User: The target is large ribosomal subunit protein eL30 from unclassified Candidatus Micrarchaeota, possibly just one domain of it: MVDISKKIRMCAETGKVKFGERDAVKASLLGSAKLIILSSNCRPEAKSDILHNAKISGIPTIIYEGNGYELGSACGVPYVVSAMSVFDAGNSDLVPKEKKKEKE

The starting design is a 65-residue minibinder: SERERELLEKVAKEYGEDAKDALEKIFRIIRTPPSKLSEEEKRQVREEARAEPRRFKQLAEVAQQ

A model of the two together, with the target as the first chain:
Amino acid sequence: MVDISKKIRMCAETGKVKFGERDAVKASLLGSAKLIILSSNCRPEAKSDILHNAKISGIPTIIYEGNGYELGSACGVPYVVSAMSVFDAGNSDLVPKEKKKEKE
Amino acid sequence: SERERELLEKVAKEYGEDAKDALEKIFRIIRTPPSKLSEEEKRQVREEARAEPRRFKQLAEVAQQ
């Protein structure tokens, strides 16, 4: 993976995001997020639930190569972030061409 | 809640009772704090989203306006 920390920071500064596992669960259920990013140490139960919901809703997901402290730092916040829900990428290129037709 | 009731009736009229039922489940999720969502509520919404993905997406967008 390329270093996406700068894209994450741009997204957090210019887009619309929410932090937290429970907000990610809700966003994945409603299909309202455009992307969900999880820390590498996201609790297994929450991670499984979010990934399951996101697959049904068609939301791309990324596992950040860093723990919740590192993801929080990338977002520019002083707290641990285990999950980040992106509703608007703003000026970031964080949501690349994930709309490639990989379905068959 | 009066706006929600009007939207439910409009959806029932234009798209049918199944769509109204789906919208009710969506409203319940929206209003419930994330920490208080029951496993049943989550399952019901997952089933709606799986069964009719495009419709679910449209209803969820309207409900969140």
């Amino acid at each position: 993976m390329v270093d996406i920390s700068k894209k994450i920071r741009m997204c957090a500064e210019t887009g619309k995001v929410k932090f937290g596992e429970r907000d990610a669960v809700k966003a994945s259920l409603l299909g309202s997020a455009k992307l969900i990013i999880l820390s590498s140490n996201c609790r297994p139960e929450a991670k499984s639930d979010i990934l399951h919901n996101a697959k049904i809703s068609g939301i791309p997901t990324i596992i950040y190569e860093g723990n919740g402290y590192e993801l929080g730092s990338a977002c520019g916040v002083p707290y641990v972030v285990s999950a980040m829900s992106v509703f608007d990428a703003g000026n970031s290129d964080l949501v690349p061409k994930e709309k490639k037709k990989e379905k068959e | 809640s009066e706006r929600e009731r009007e939207l439910l009736e409009k959806v029932a009229k234009e798209y049918g009772e199944d769509a109204k039922d789906a919208l009710e489940k969506i409203f319940r999720i929206i209003r419930t704090p994330p920490s208080k969502l029951s496993e049943e509520e989550k399952r019901q919404v997952r089933e709606e989203a799986r069964a009719e993905p495009r419709r679910f997406k449209q209803l969820a967008e309207v409900a969140q306006q």

How does it sit on the target?

Reply: It gathers around the target helix carrying R22, K26, L29 and L30. The binder's helix 2 rests I29 and I30 against target L30, and the following loop lays P34 on target R22 and K26. Helix 3 meets target L29, D49, N53 and I56, while helix 4 reaches target L30. All structures and binding outcomes here are computed, not measured.

User: Each step mutates the working design, meaning the best binder so far. Is P34A bad news for predicted binding?

Reply: Yes, it is predicted to be much worse. Proline stiffens the binder's loop and presses its ring against target R22 and K26. Alanine is smaller and more flexible, so both effects may be lost. The variant has no reliable pose, which leaves its contacts unknown.

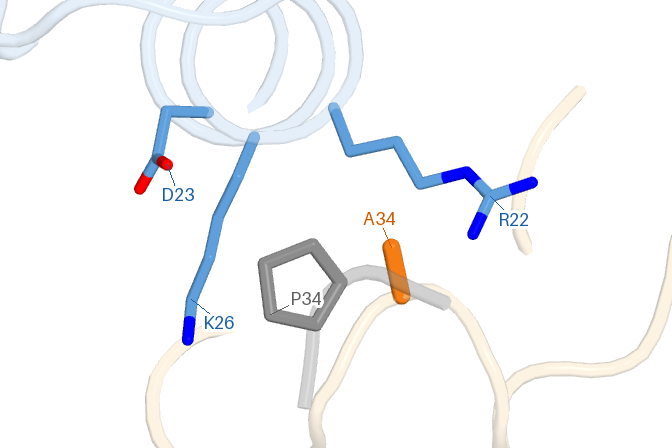
P34A overlaid on the working design's pose, with the old side chain gray, the new one orange and target R22, D23 and K26 blue. These views use one predicted model apiece and draw its polar contacts as dashes; the text counts only contacts that most of the models share.

User: Is I30V/P34A expected to hold onto the target as well as the working design?

Reply: No, its predicted hold is far weaker. Binder I30 touches target L30 and makes a backbone hydrogen bond to target K26. Valine could keep that bond but has less reach. With the proline also gone and no dependable pose, valine's own effect is unclear.

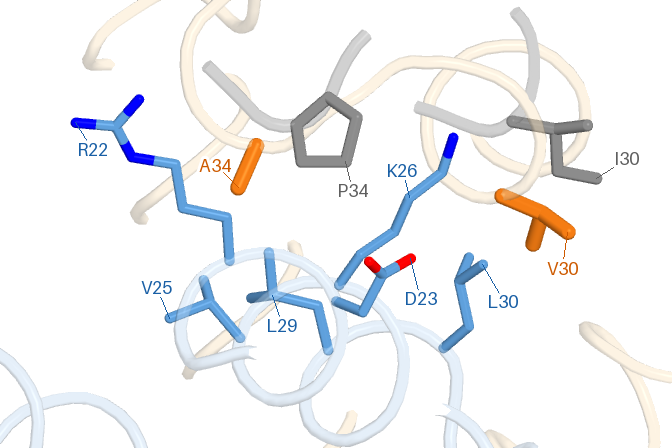
I30V/P34A overlaid on the working design's pose, near target R22, K26 and L30.

User: Is P34D/V45D an upgrade?

Reply: No, it is a large predicted downgrade, with no trustworthy placement. Aspartate might seem suited to target R22 and K26, but it sacrifices the proline ring. The other aspartate puts a charge where binder V45 meets the oily target L29. Either could be responsible.

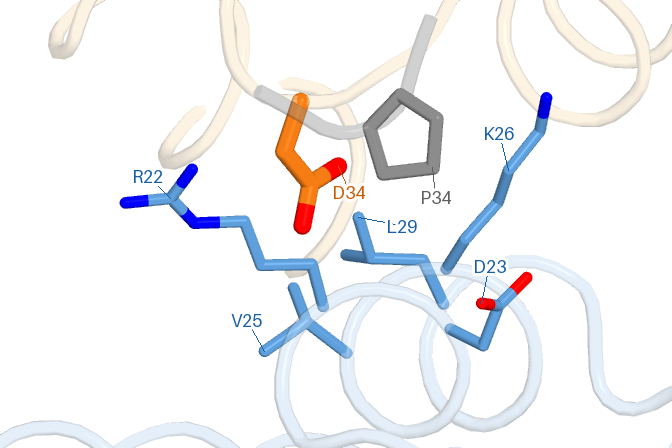
P34D overlaid on the working design's pose, near target R22, K26 and L29.

User: Should I29M/V45I be considered a gain-of-binding variant?

Reply: No, it is predicted to lose heavily. Binder I29 lies against target K26 and L30, and binder V45 against target L29. Both replacements stay hydrophobic, but methionine is longer and isoleucine bulkier than what they replace. Crowding is plausible, though the pose is too uncertain to show it.

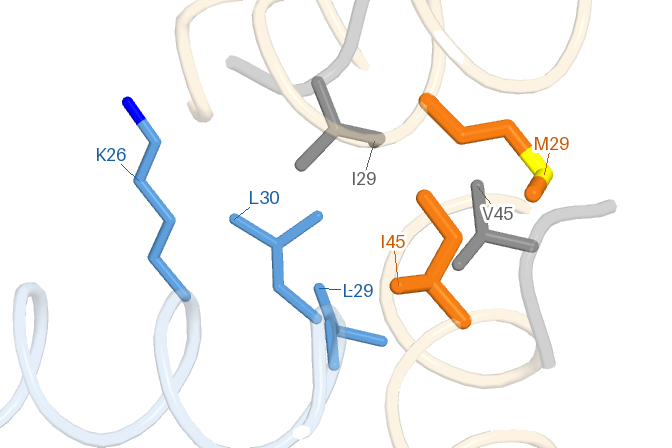
I29M/V45I overlaid on the working design's pose, beside target K26, L29 and L30.

User: Is it true that L37A would leave binding unaffected?

Reply: No, predicted binding drops sharply, and no clear pose emerges. Binder L37 only grazes target L29, so direct contact hardly explains this. The leucine may brace its own loop in a way that alanine cannot.

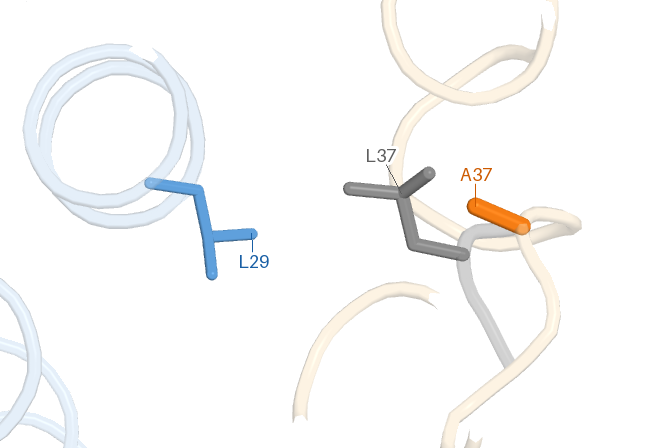
L37A overlaid on the working design's pose, near target L29.

User: Is I30L/Q64E bad news for binding?

Reply: Yes, the prediction is far worse. Binder I30 and Q64 both rest on target L30. Leucine shifts a side-chain branch, and glutamate brings a charge beside a nonpolar surface. Either might disturb the fit, but the variant cannot be placed reliably.

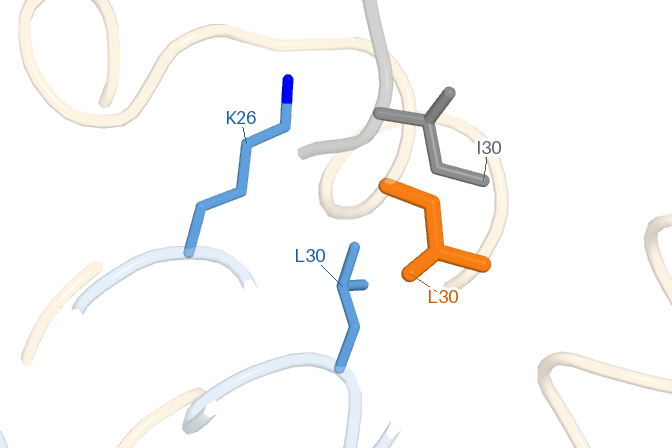
I30L overlaid on the working design's pose, beside target K26 and L30.

User: Would I29A/A60L still hold on as well as before?

Reply: No, it is modelled as holding far less well, without a settled pose. Alanine removes most of the binder side chain that meets target K26 and L30. Binder A60 merely brushes target L30, and leucine may be too large there. The two effects cannot be separated.

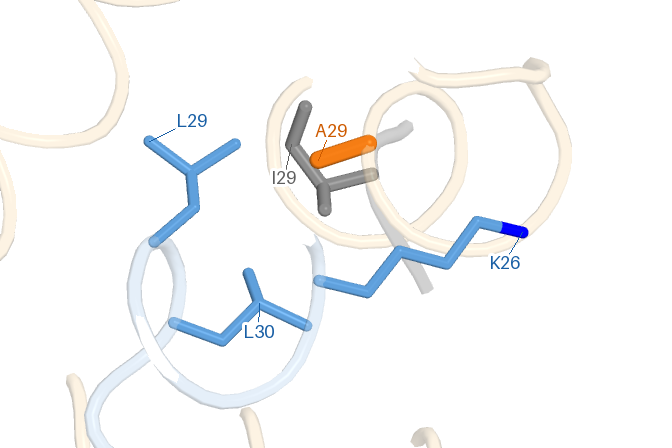
I29A beside target K26, L29 and L30.

User: Is I29V/F56H an upgrade over the working design?

Reply: Yes, it is a predicted upgrade, and both mutations carry forward. Binder V29 sits against target L29 and L30, whereas isoleucine meets target K26 and L30. In helix 4, F56 scarcely reaches target L29, but H56 hydrogen bonds to that residue's backbone and leans on target L30. Histidine keeps a flat ring while adding nitrogens able to make such bonds.

Binder I26 and A60 also close in on target L30 as binder I30 loses that contact. This suggests a snugger fit around the two leucines, though neither mutation can be credited alone.

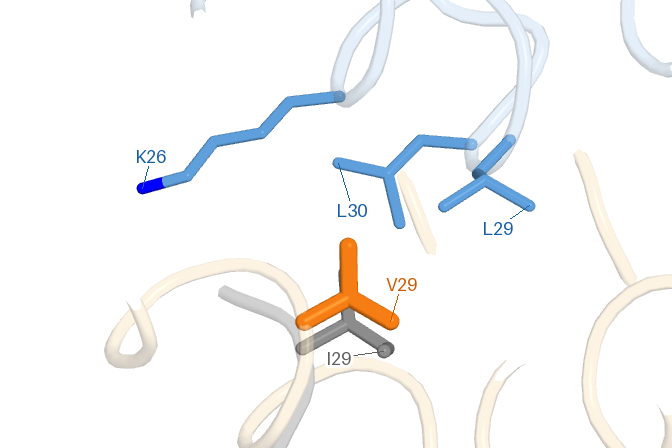
I29V beside target K26, L29 and L30.

User: Does Q64E count as a gain-of-binding mutation?

Reply: No, it loses predicted binding. Glutamine and glutamate alike only skim target L30 and S32 from the end of helix 4, so the contacts do not explain the loss. The added negative charge may be unwelcome there.

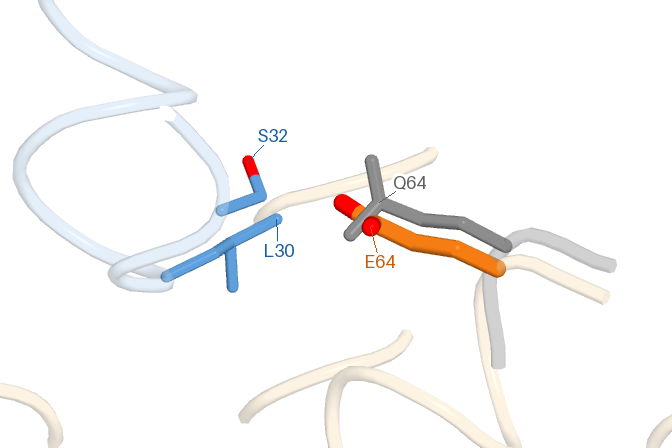
Q64E near target L30 and S32.

User: Would R46K leave binding unaffected?

Reply: No, computed binding falls steeply. Binder R46, in helix 3, forms a salt bridge with target D49, hydrogen bonds to target N53 and lies against target H52 and I56. Lysine keeps the charge yet yields no convincing pose, which suggests that charge alone is insufficient here.

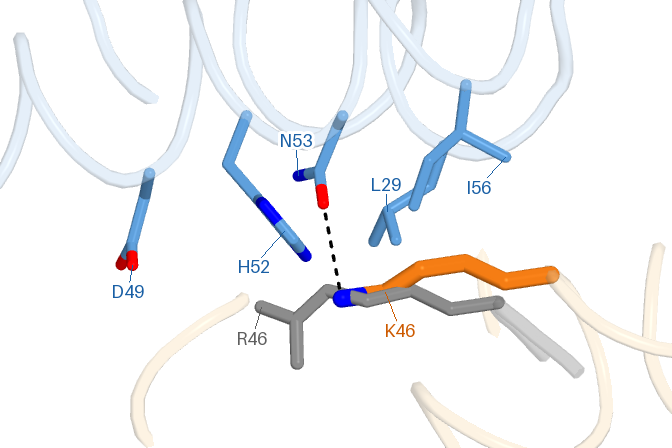
R46K among target D49, H52, N53 and I56.

User: Is T32S/Q64E bad news for the binder?

Reply: Yes, predicted binding is far worse, and the pose is unresolved. The binder's loop residue T32 makes only glancing contact with target K26. Q64E is already unfavorable alone, and losing threonine's methyl group may add to that by loosening the loop.

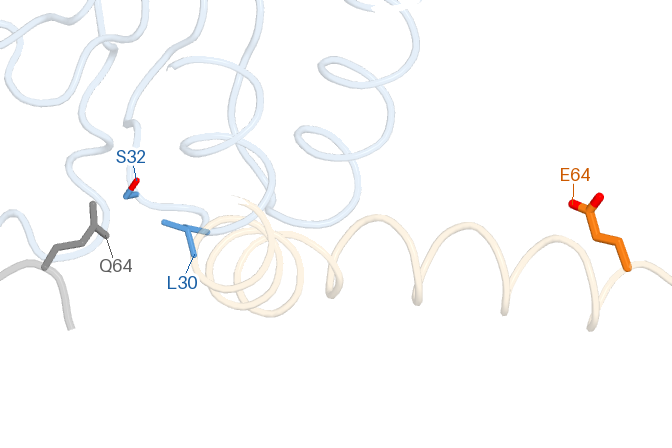
Q64E overlaid on the working design's pose, near target L30 and S32.

User: Does the S35E variant hold onto the target as well as before?

Reply: Yes, and it is predicted to hold even better, so S35E joins the working design. Binder S35 has no lasting target contact, while glutamate reaches from the loop to form a salt bridge with target R22. That added charge pair, right beside binder P34, probably accounts for the gain.

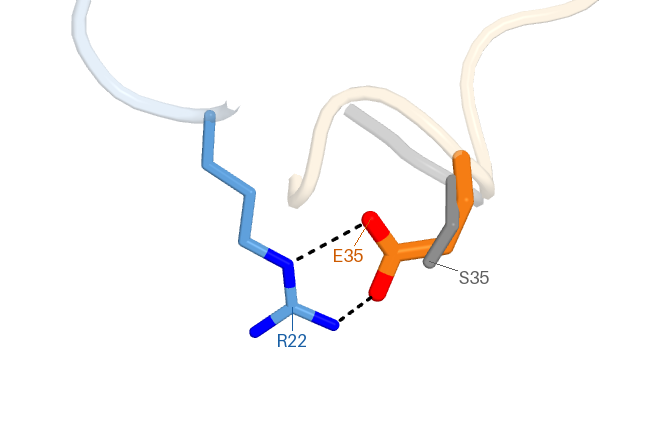
S35E beside target R22.

User: Is L37F an upgrade?

Reply: No, it is a major downgrade in the prediction. Leucine's faint touch on target L29 disappears with phenylalanine, a change too small to explain the result. Since alanine also fares badly, this loop position may need leucine's particular size and shape.

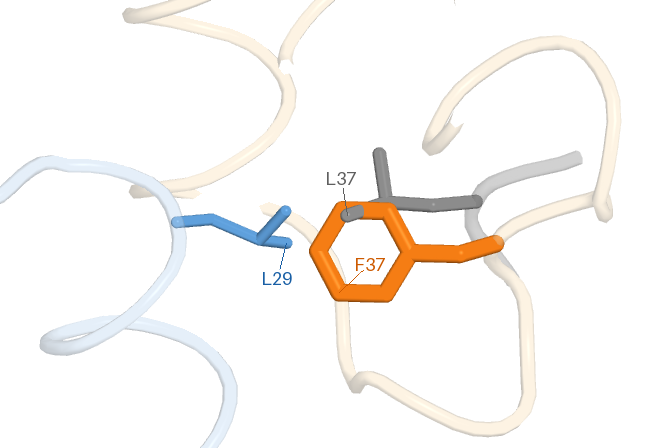
L37F near target L29.

User: Should P34R be considered a gain-of-binding variant?

Reply: No, a severe loss is predicted, with no credible pose. Binder P34 now nestles against target R22, V25 and K26. Arginine removes the ring and brings positive charge toward two positive residues, so repulsion may compound the loss of proline's shape.

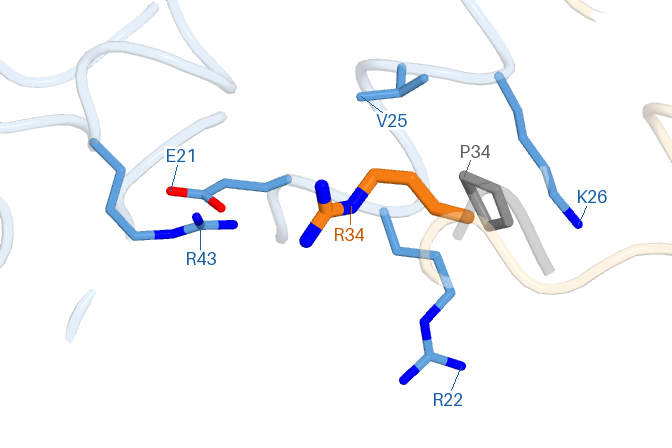
P34R near target R22, V25 and K26.

User: Is it true that E35D would make no difference to binding?

Reply: No, binding is expected to drop. Both side chains form a salt bridge with target R22, so the contacts alone give no reason. Aspartate is one carbon shorter and may make the pair with less comfortable geometry.

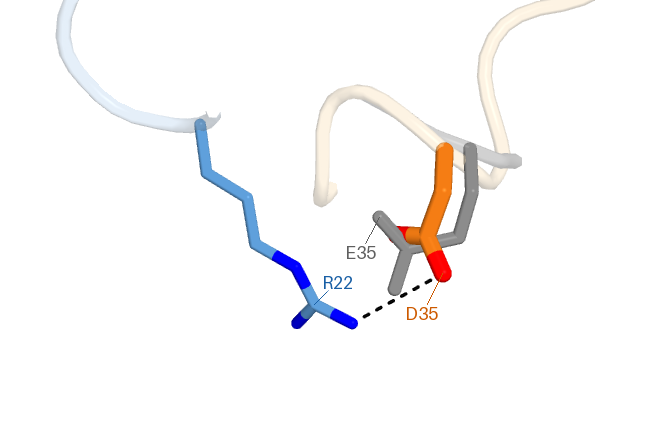
E35D beside target R22.

User: Is R46M bad news for binding?

Reply: No, the prediction is neither good nor bad, and the working design keeps R46. Methionine gives up the salt bridge to target D49 and the hydrogen bond to target N53, instead lying against target L29, N53 and I56. Binder I30 regains target L30, while binder V45 loses target L29. Nonpolar packing seems to replace the polar bonds, something lysine's charged tip may be unable to do.

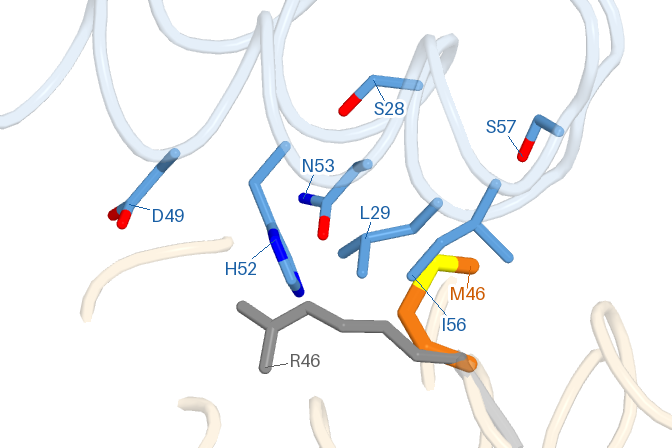
R46M among target L29, D49, N53 and I56.

User: Would E9I/P34A hold on as well as the working design?

Reply: No, its modelled hold is much poorer and its placement uncertain. Binder E9, in helix 1, has no consistent contact with the target. Losing the proline against target R22, V25 and K26 is the likelier cause, given P34A's result alone, though E9I may contribute.

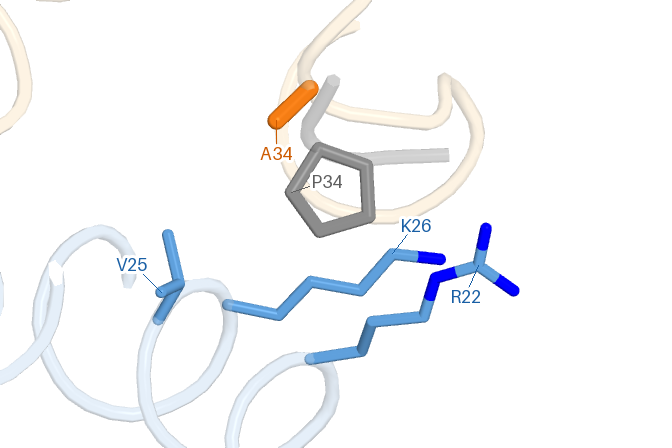
P34A overlaid on the working design's pose, beside target R22, V25 and K26.

User: Is A60K an upgrade for binding?

Reply: No, it is a steep predicted downgrade. Lysine keeps alanine's contact with target L30 and adds hydrogen bonds to the backbone of target L30 and G31. However, binder H56 and K57 lose their bonds to the backbone of target L29 and S57, and binder R46 replaces V45 against target L29. The long side chain appears to gain its contacts by displacing its neighbors.

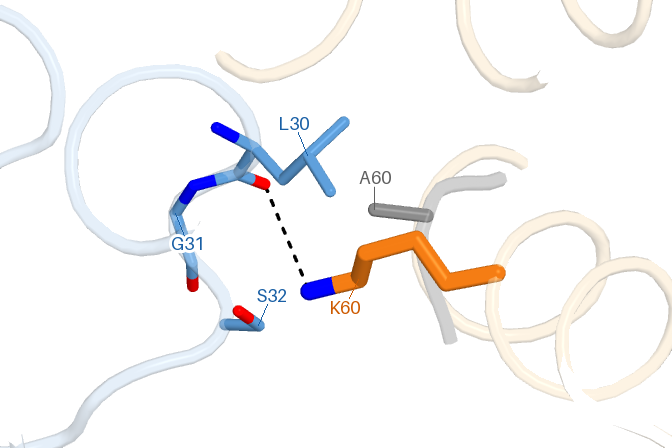
A60K beside target L30, G31 and S32.

User: Which design comes out best overall?

Reply: The one carrying I29V/S35E/F56H, which has a confidently modelled interface and is predicted to bind far better than the start: SERERELLEKVAKEYGEDAKDALEKIFRVIRTPPEKLSEEEKRQVREEARAEPRRHKQLAEVAQQ

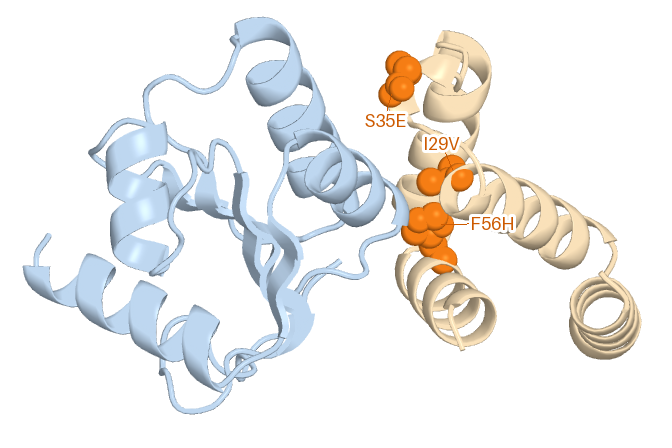
The final complex, with the target pale blue, the binder pale orange and the I29V/S35E/F56H side chains as orange spheres.

User: What does this target want from a binder?

Reply: The predictions favor close, mostly nonpolar packing around target L29 and L30, supplied by binder I26, V29, V45 and A60. Binder H56 adds a ring that also hydrogen bonds to the target backbone, and it is favored together with V29.

In the binder's loop, they favor proline at 34 against target R22, V25 and K26, glutamate at 35 to reach target R22, and leucine at 37. The backbone of binder I30 and T32 secures target K26. Along the other target helix, binder K42 and R46 pair with target D49, and binder R46 and R50 cover target I56. Methionine serves about as well at binder position 46.

In the binder, the predictions argue against replacing P34, resizing L37, shortening E35, putting lysine at 46 or 60, or putting glutamate at 64. They favor new contacts that leave the fit around the target's two leucines intact.